Side-chain replacements in a nanobody against glucose-specific EIIA

The target is the PTS system glucose-specific EIIA component from Salmonella typhi: GLFDKLKSLVSDDKKDTGTIEIVAPLSGEIVNIEDVPDVVFAEKIVGDGIAIKPTGNKMVAPVDGTIGKIFETNHAFSIESDSGIELFVHFGIDTVELKGEGFKRIAEEGQRVKVGDPVIEFDLPLLEEKAKSTLTPVVISNMDEIKELIKLSGSVTVGETPVIRIKK

The starting nanobody, numbered sequentially rather than by an antibody scheme, is: AVQLQASGGGFVQPGGSLRLSCAASGFSIVAYTIGWFRQAPGKEREFVSAIEALEGDTYYADSVKGRFTISRDNSKNTVYLQMNSLRAEDTATYYCAALKGFRKIVSKPEDYDYWGQGTQVTVSS

Here is the predicted structure of the unmutated complex.
């Protein structure tokens, strides 16, 4: 009946999103995930994606969704997009060992966000001095739900430039 | 196949210690939050401890804080629960469980997707 037709139209809009874009959660240059100096990321144990060599001072939501975890030392966060993509953004390598130095939490766990909403601020000069690496993985952790992952390249602007395109 | 194998249970006197192991196969435990739960006969399943994916943040039920320590060895794909100063009320079947990724609250058994077989811990009175 009419209700079923309306339900189908709403469901088709949600199911038929076509291509899902992940925008840069931080400014910088895209590098291959395989070049990150940590086997957990480089061998894609956590998930597949890209890394960014940062040039800015903030991390923002790369998708519309809900913040999952913000690590206690504020160097990393997870987000579940409205489209069901689970993303993990981890600033630098071994940065948990800095015990929060250089990071400032802005968002809260469980917070609804839109692309570009601030999540974490960071002090890049300090982190370039103290961290093992500032290369920042941006990975999809639920790869089993992904049919196609297209990795982009080049220079990116936080909250604006796509870094990954996904078909579910 | 994804499997969890809990082991290390046994009989122990009050004040004694046991070390439980949760060995995983079919997935890398670094990407999962691993929780320990226990169930005594006639009681509901109770949260004991968890270690979160990646950085390994640890969580404990109030009843075990200071006595139990959870740890992870990624090279052996195994989580451990060191149980010290055991009491009669710690007697239960202990289960390990895996949850992919992160949750704000790690103590909810309904959030865990994979469950190991239990290992019995008996603290004699």
């Amino acid at each position: 009946g009419l209700f079923d037709k309306l339900k189908s139209l709403v469901s088709d809009d949600k199911k038929d999103t076509g291509t899902i874009e992940i925008v840069a959660p931080l400014s910088g240059e895209i590098v291959n995930i395989e070049d990150v100096p940590d086997v957990v990321f480089a061998e894609k144990i956590v998930g597949d994606g890209i890394a960014i060599k940062p040039t800015g001072n903030k991390m923002v939501a790369p998708v519309d969704g809900t913040i999952g975890k913000i690590f206690e030392t504020n160097h990393a966060f997870s987000i579940e997009s409205d489209s069901g993509i689970e993303l993990f953004v981890h600033f630098g390598i071994d940065t948990v060992e800095l015990k929060g130095e250089g990071f400032k939490r802005i968002a809260e766990e469980g917070q609804r966000v839109k692309v570009g909403d601030p999540v974490i601020e960071f002090d890049l000069p300090l982190l370039e001095e103290k961290a093992k690496s500032t290369l920042t993985p941006v990975v999809i952790s639920n790869m089993d739900e992904i049919k196609e992952l297209i990795k982009l390249s080049g220079s990116v602007t936080v909250g604006e430039t796509p870094v990954i395109r996904i078909k579910k | 196949a994804v499997q969890l194998q809990a082991s290390g249970g046994g009989f122990v006197q009050p004040g004694g210690s046991l070390r439980l192991s949760c060995a995983a196969s079919g997935f890398s435990i670094v990407a999962y939050t691993i929780g320990w739960f226990r169930q005594a006969p006639g009681k509901e399943r109770e949260f004991v401890s968890a270690i979160e994916a990646l950085e390994g943040d640890t969580y404990y039920a109030d009843s075990v804080k200071g006595r139990f320590t959870i740890s992870r060895d990624n090279s052996k794909n195994t989580v451990y629960l060191q149980m010290n100063s055991l009491r009669a009320e710690d007697t239960a079947t202990y289960y390990c469980a895996a949850l992919k990724g992160f949750r704000k609250i790690v103590s909810k058994p309904e959030d865990y997707d994979y469950w190991g077989q239990g290992t019995q811990v008996t603290v004699s009175s």

All structures and binding effects here are computed predictions, not experimental measurements.

The first round makes two replacements in the nanobody, S28→F in CDR1 and K104→F in CDR3. The serine only grazes target I45, and the lysine only grazes target E109. This variant is predicted to be a slightly stronger binder than the start, and it becomes the reference, the design on which further replacements are made. F28 now rests on target I45, and F104 lies across target G68, E109 and G110. Both rings probably bury surface that was poorly covered, though neither can be credited alone.

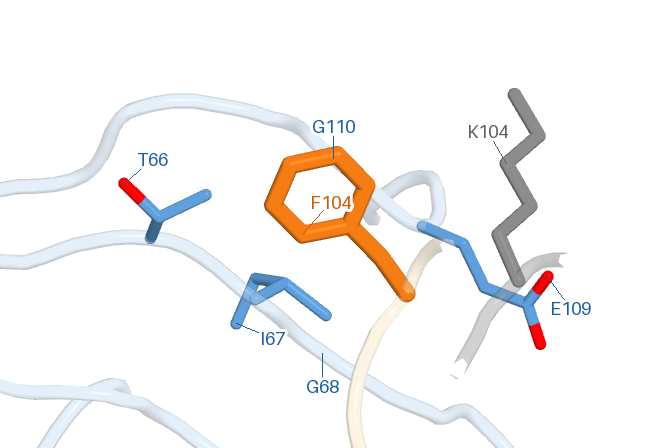
K104→F beside target G68, E109 and G110, with the old side chain gray, the new one orange and target residues blue. Each close-up shows one of several predicted models, with close polar atoms joined by dashes; the description keeps to bonds found in a majority of the models.

Next comes K100→Y in CDR3, where the lysine leans on target S141 and hydrogen-bonds to its backbone. The predictions make this a large setback, and the reference stands. The variant cannot be placed reliably on the target, so there are no new contacts to read. A rigid ring may fit badly where a slender, positively charged chain sat.

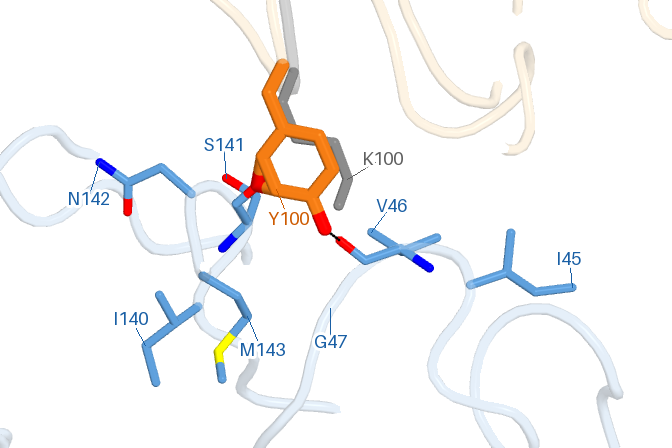
K100→Y with target I45, V46 and the stretch around S141.

Round three pairs F28→L with K108→G. The phenylalanine sits against target I45, while the lysine, in CDR3, has no lasting contact. As modelled, the pair leaves the nanobody about as sticky as the reference, and it is not kept. L28 still covers target I45, suggesting that this spot accepts an aliphatic side chain as readily as a ring. Added contacts from binder D57 and F104 bring no evident benefit.

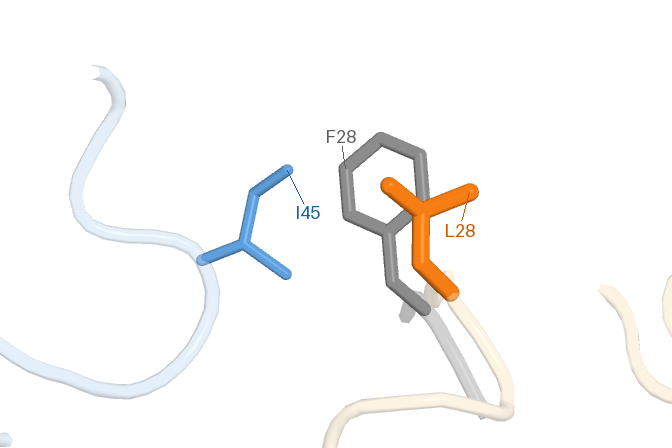
F28→L next to target I45.

Round four combines A53→G and E55→D in CDR2 with E110→S in CDR3. A53 brushes target F71, E55 lies against target F71 and V96 and hydrogen-bonds to H90, and E110 has no steady partner. The variant is predicted to bind far more strongly than the reference and takes its place. D55 keeps target F71 and V96 and now touches and hydrogen-bonds to H75, while G53 and S110 make no steady contact. Binder V30, E52 and D57 settle against target V40, F71 and K69 respectively, although E52 gives up its salt bridge to K69. The shorter acid may suit the target's histidines better, with glycine letting the loop adjust, but the three effects are not separated.

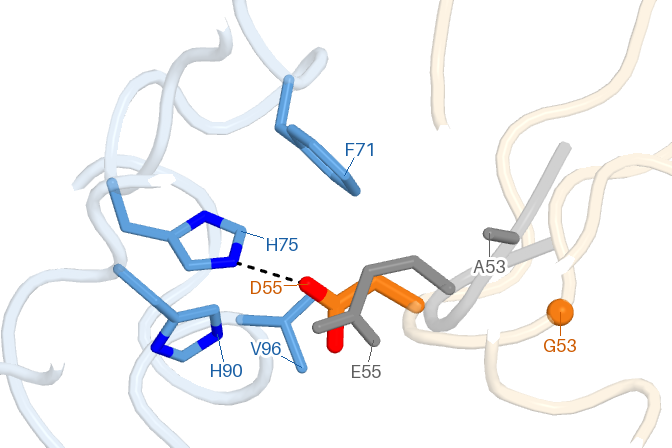
E55→D and A53→G with target F71, H75, H90 and V96.

Round five tries A31→G in CDR1 and I105→E in CDR3. The alanine nestles against target I45 and V46, and the isoleucine has no persistent contact. The pair is probably a setback for predicted binding, and is left behind. G31 only skims target V40 and I45, and the nanobody shifts, gaining contacts through L54 and D57 while F28 and V30 come off target I45 and V40. The alanine methyl may help seat CDR1 on this hydrophobic patch.

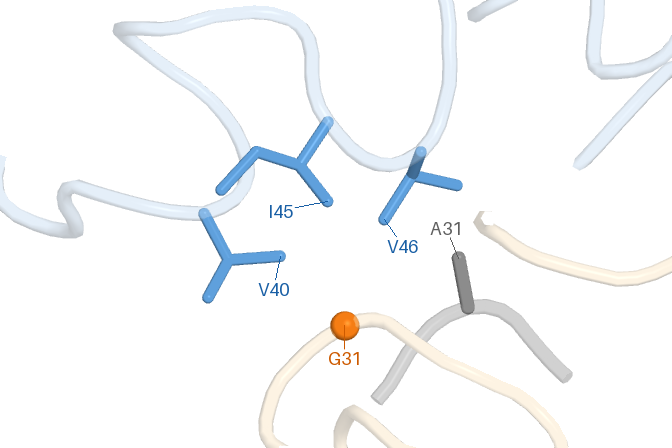
A31→G with target V40, I45 and V46.

Round six brings L54→G and D57→H in CDR2 and F102→V in CDR3. L54 touches target F88. D57 lies against target K69 and E72, with a salt bridge to the first and a hydrogen bond to the backbone of the second. F102 contacts target K69, F71 and F88, and its backbone hydrogen-bonds to S78. Together the replacements make the nanobody far less sticky in the prediction, and the reference is unchanged. No trustworthy pose emerges. Trimming two hydrophobic side chains and removing a salt bridge plausibly strips the heart of the interface, though the blame cannot be apportioned.

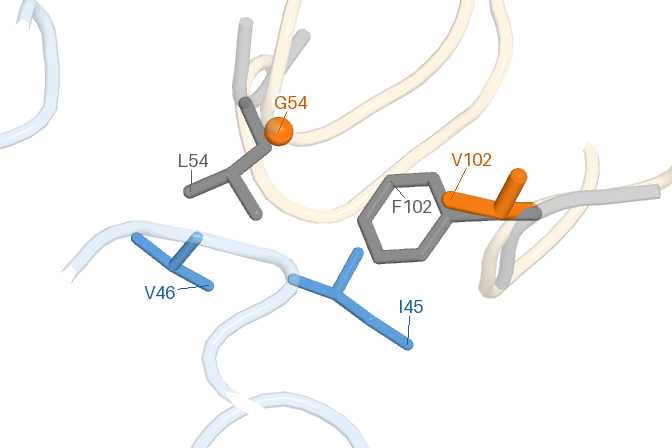
F102→V and L54→G near target I45 and V46, with the old binder laid onto the new pose.

In round seven, A31→G comes with E52→T in CDR2 and F104→L. On the target, the alanine touches I45 and V46, the glutamate K69 and F71, and the phenylalanine G68, E109 and G110. This variant is computed to be a weaker binder than the reference and is dropped. T52 keeps both neighbours, but G31 retains only a glancing contact with target I45, and L104 no longer reaches target G110. Thinner packing at those two sites may outweigh gains elsewhere, including a salt bridge from binder K100 to target D144.

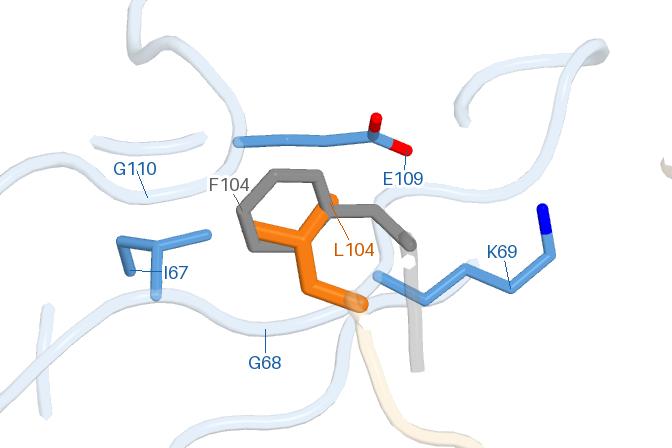
F104→L with target G68, E109 and G110.

Round eight makes D57→Y and F104→Y. The aspartate holds target K69 and the E72 backbone, and the phenylalanine covers target G68, E109 and G110. The combination is expected to be a large setback, so the reference stays. Y104 keeps the same neighbours, whereas Y57 merely leans on target E72. Losing the aspartate's salt bridge and hydrogen bond seems the likelier cause, even though binder E52 regains its own bridge to target K69.

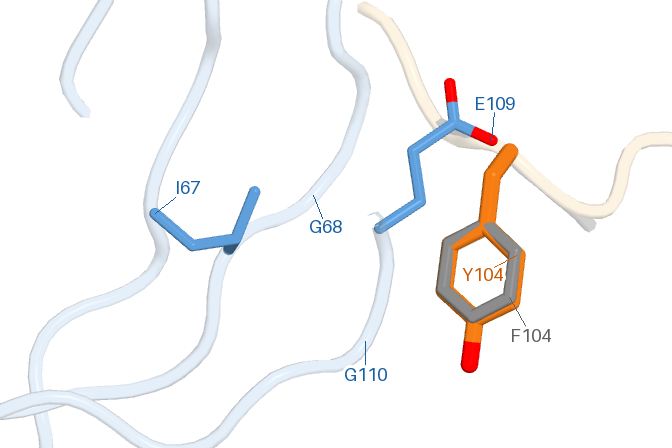
F104→Y with target I67, G68, E109 and G110.

Round nine is D55→R alone, at the aspartate that sits among target F71, H75 and V96 and hydrogen-bonds to H75. It renders the modelled nanobody far less sticky and is discarded. The arginine variant has no dependable pose. A long cation is presumably a poor match for a histidine-lined site that accommodates either acid.

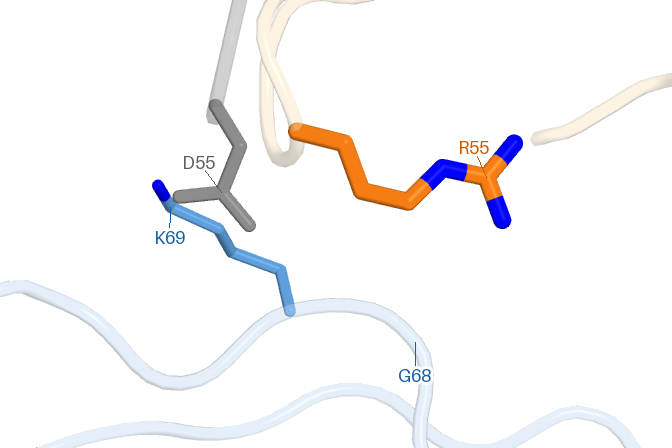
D55→R near target G68 and K69, with the old binder laid onto the new pose.

Round ten takes I105→E by itself, at a residue with no stable hold on the target. The variant is essentially no different from the reference in predicted binding and is not adopted. E105 finds no partner either, and binder F102 loses its contact with target K69 at no apparent cost. This points to A31→G as the likelier source of the probable loss in round five.

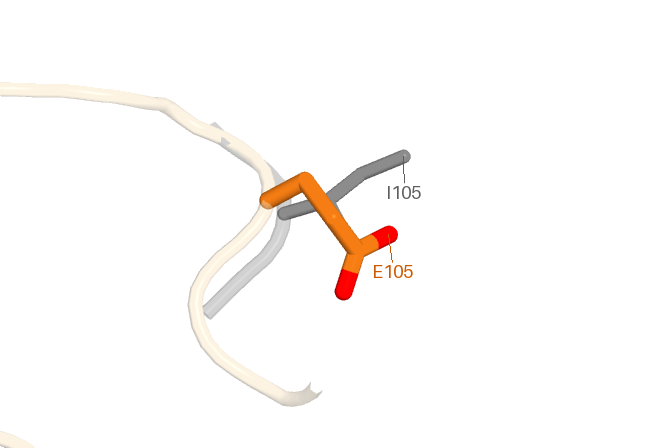
I105→E, with no target residue close enough to draw.

Round eleven makes D113→Q, at another CDR3 position without a regular target contact. Computationally it is a wash, and the reference keeps its aspartate. Q113 likewise stays unengaged, although binder F102 picks up target V46. The charge here probably matters little because it lies outside the interface.

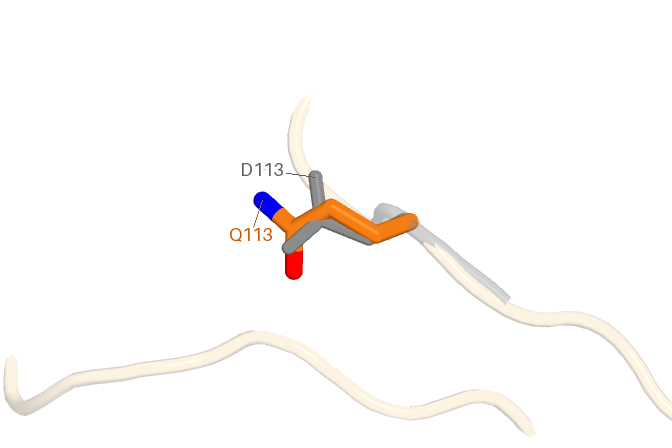
D113→Q, with no target residue near enough to be shown.

Round twelve is F104→Y alone, changing the ring that lies over target G68, E109 and G110. The replacement is predicted to make the nanobody stickier, and this variant becomes the reference. Y104 covers the same residues, and binder F102 gains target V46. The hydroxyl may suit this rather polar surface, but no new hydrogen bond appears, and the V46 contact also arose in round eleven without benefit, so the contacts do not really explain the gain. The result does implicate D57→Y in the loss in round eight.

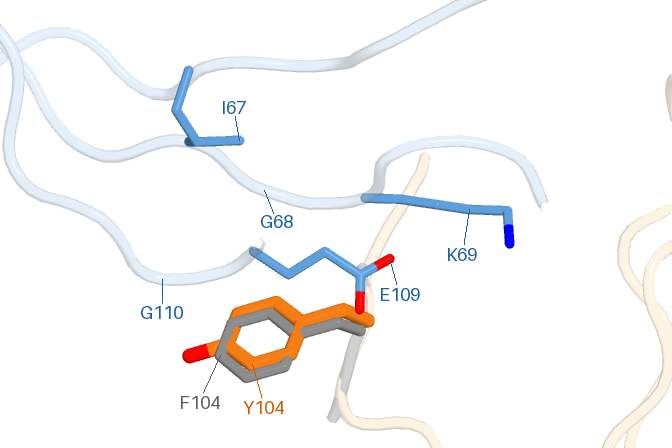
F104→Y with target G68, K69, E109 and G110.

Round thirteen combines Y104→L with I105→D. The tyrosine spans target G68, E109 and G110, while the isoleucine has no steady partner. The variant is predicted to be a far weaker binder than the reference and is set aside. Leucine again misses target G110, D105 makes no lasting contact, and binder F102 loses target V46. Since an acid at 105 was tolerated earlier, the missing ring is the main suspect, though aspartate there is not tested alone.

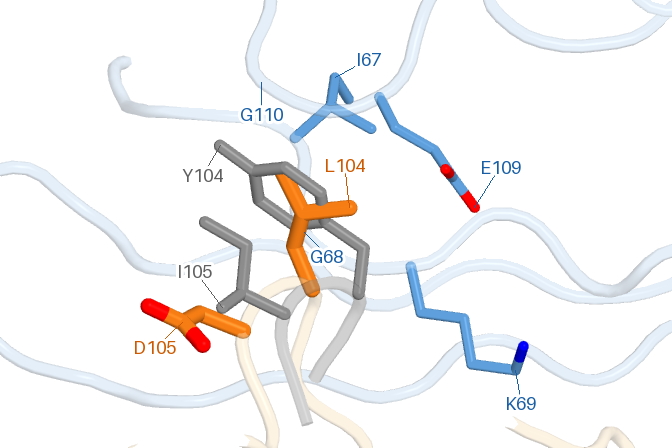
Y104→L and I105→D with target G68, E109 and G110.

Round fourteen makes K100→D, at a lysine that now only brushes target S141. This is a large predicted setback, and the lysine stays. D100 grazes target E86 and S141. Some contacts are gained elsewhere, but binder A31 leaves target I45, D55 loses its packing against target H75, and D57 loses its hydrogen bond to target E72. Repulsion from target E86, and perhaps D144, could contribute. Given that tyrosine also fared badly, the position may need lysine's charge, its flexibility or both.

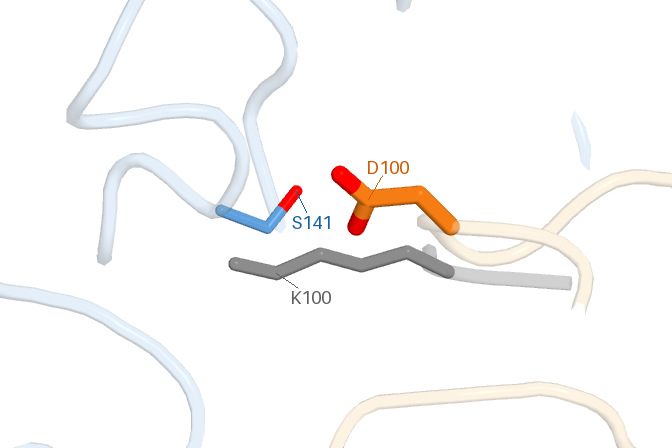
K100→D beside target S141.

Round fifteen tries Y104→W, where the tyrosine rests on target G68, E109 and G110. In the computed result the nanobody is far less sticky, and the reference is retained. W104 touches the same residues and binder K100 regains its hydrogen bond to target S141, but D55 and F102 lose their packing against target H75 and V46 respectively. The bulkier indole may disturb how the other residues sit, since its own contacts do not explain the loss.

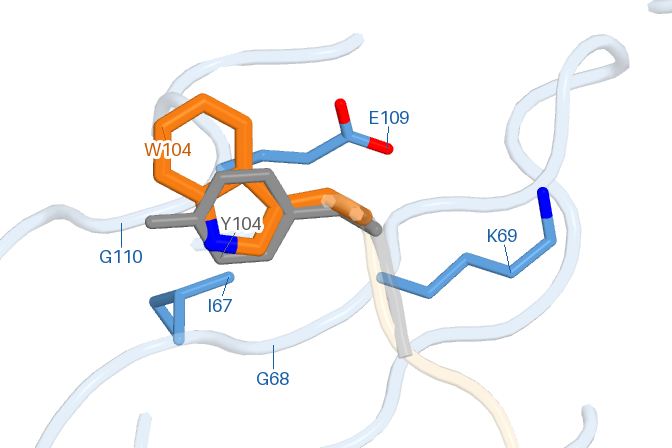
Y104→W with target G68, E109 and G110.

The best design overall is the one from round twelve, carrying S28→F, A53→G, E55→D, K104→Y and E110→S. It is predicted to bind far better than the start, with a confidently modelled interface, and its sequence is: AVQLQASGGGFVQPGGSLRLSCAASGFFIVAYTIGWFRQAPGKEREFVSAIEGLDGDTYYADSVKGRFTISRDNSKNTVYLQMNSLRAEDTATYYCAALKGFRYIVSKPSDYDYWGQGTQVTVSS

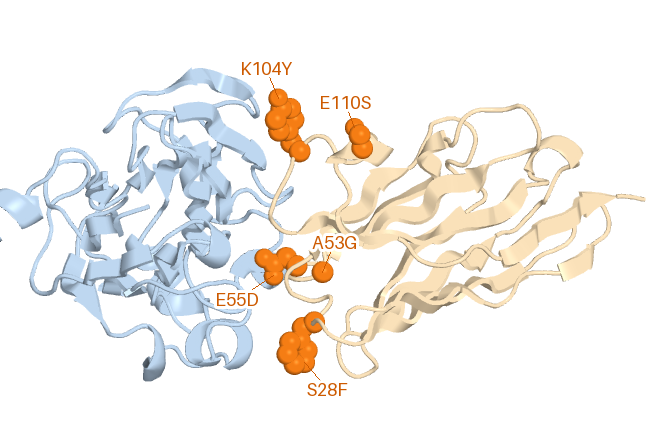
The whole final complex, with the target pale blue, the binder pale orange and the side chains that differ from the start as orange spheres.

The predictions favor a hydrophobic centre, with binder L54 on target F88 and binder F102 against target V46, K69, F71 and F88. Beside it they favor short acids: D55 hydrogen-bonding to target H75 and H90, and D57 pairing with target K69 and the E72 backbone, despite the like charge of E72. Binder Y59 adds a hydrogen bond to target K69 and R103 a salt bridge to target E86, though neither is varied here. In CDR1, nonpolar side chains suit target V40 and I45, with phenylalanine or leucine at 28, valine at 30 and alanine at 31. At binder position 104, over target G68, E109 and G110, tyrosine does best and phenylalanine is serviceable.

The predictions argue against arginine at binder position 55, tyrosine or aspartate in place of K100, and tryptophan at 104. On the less direct evidence of combined replacements, they also disfavor leucine at 104, glycine at 31, losing the acid at 57, and shrinking L54 and F102. The replacements tried at 108 and 113, and glutamate at 105, make no steady target contact and appear to do little for predicted binding.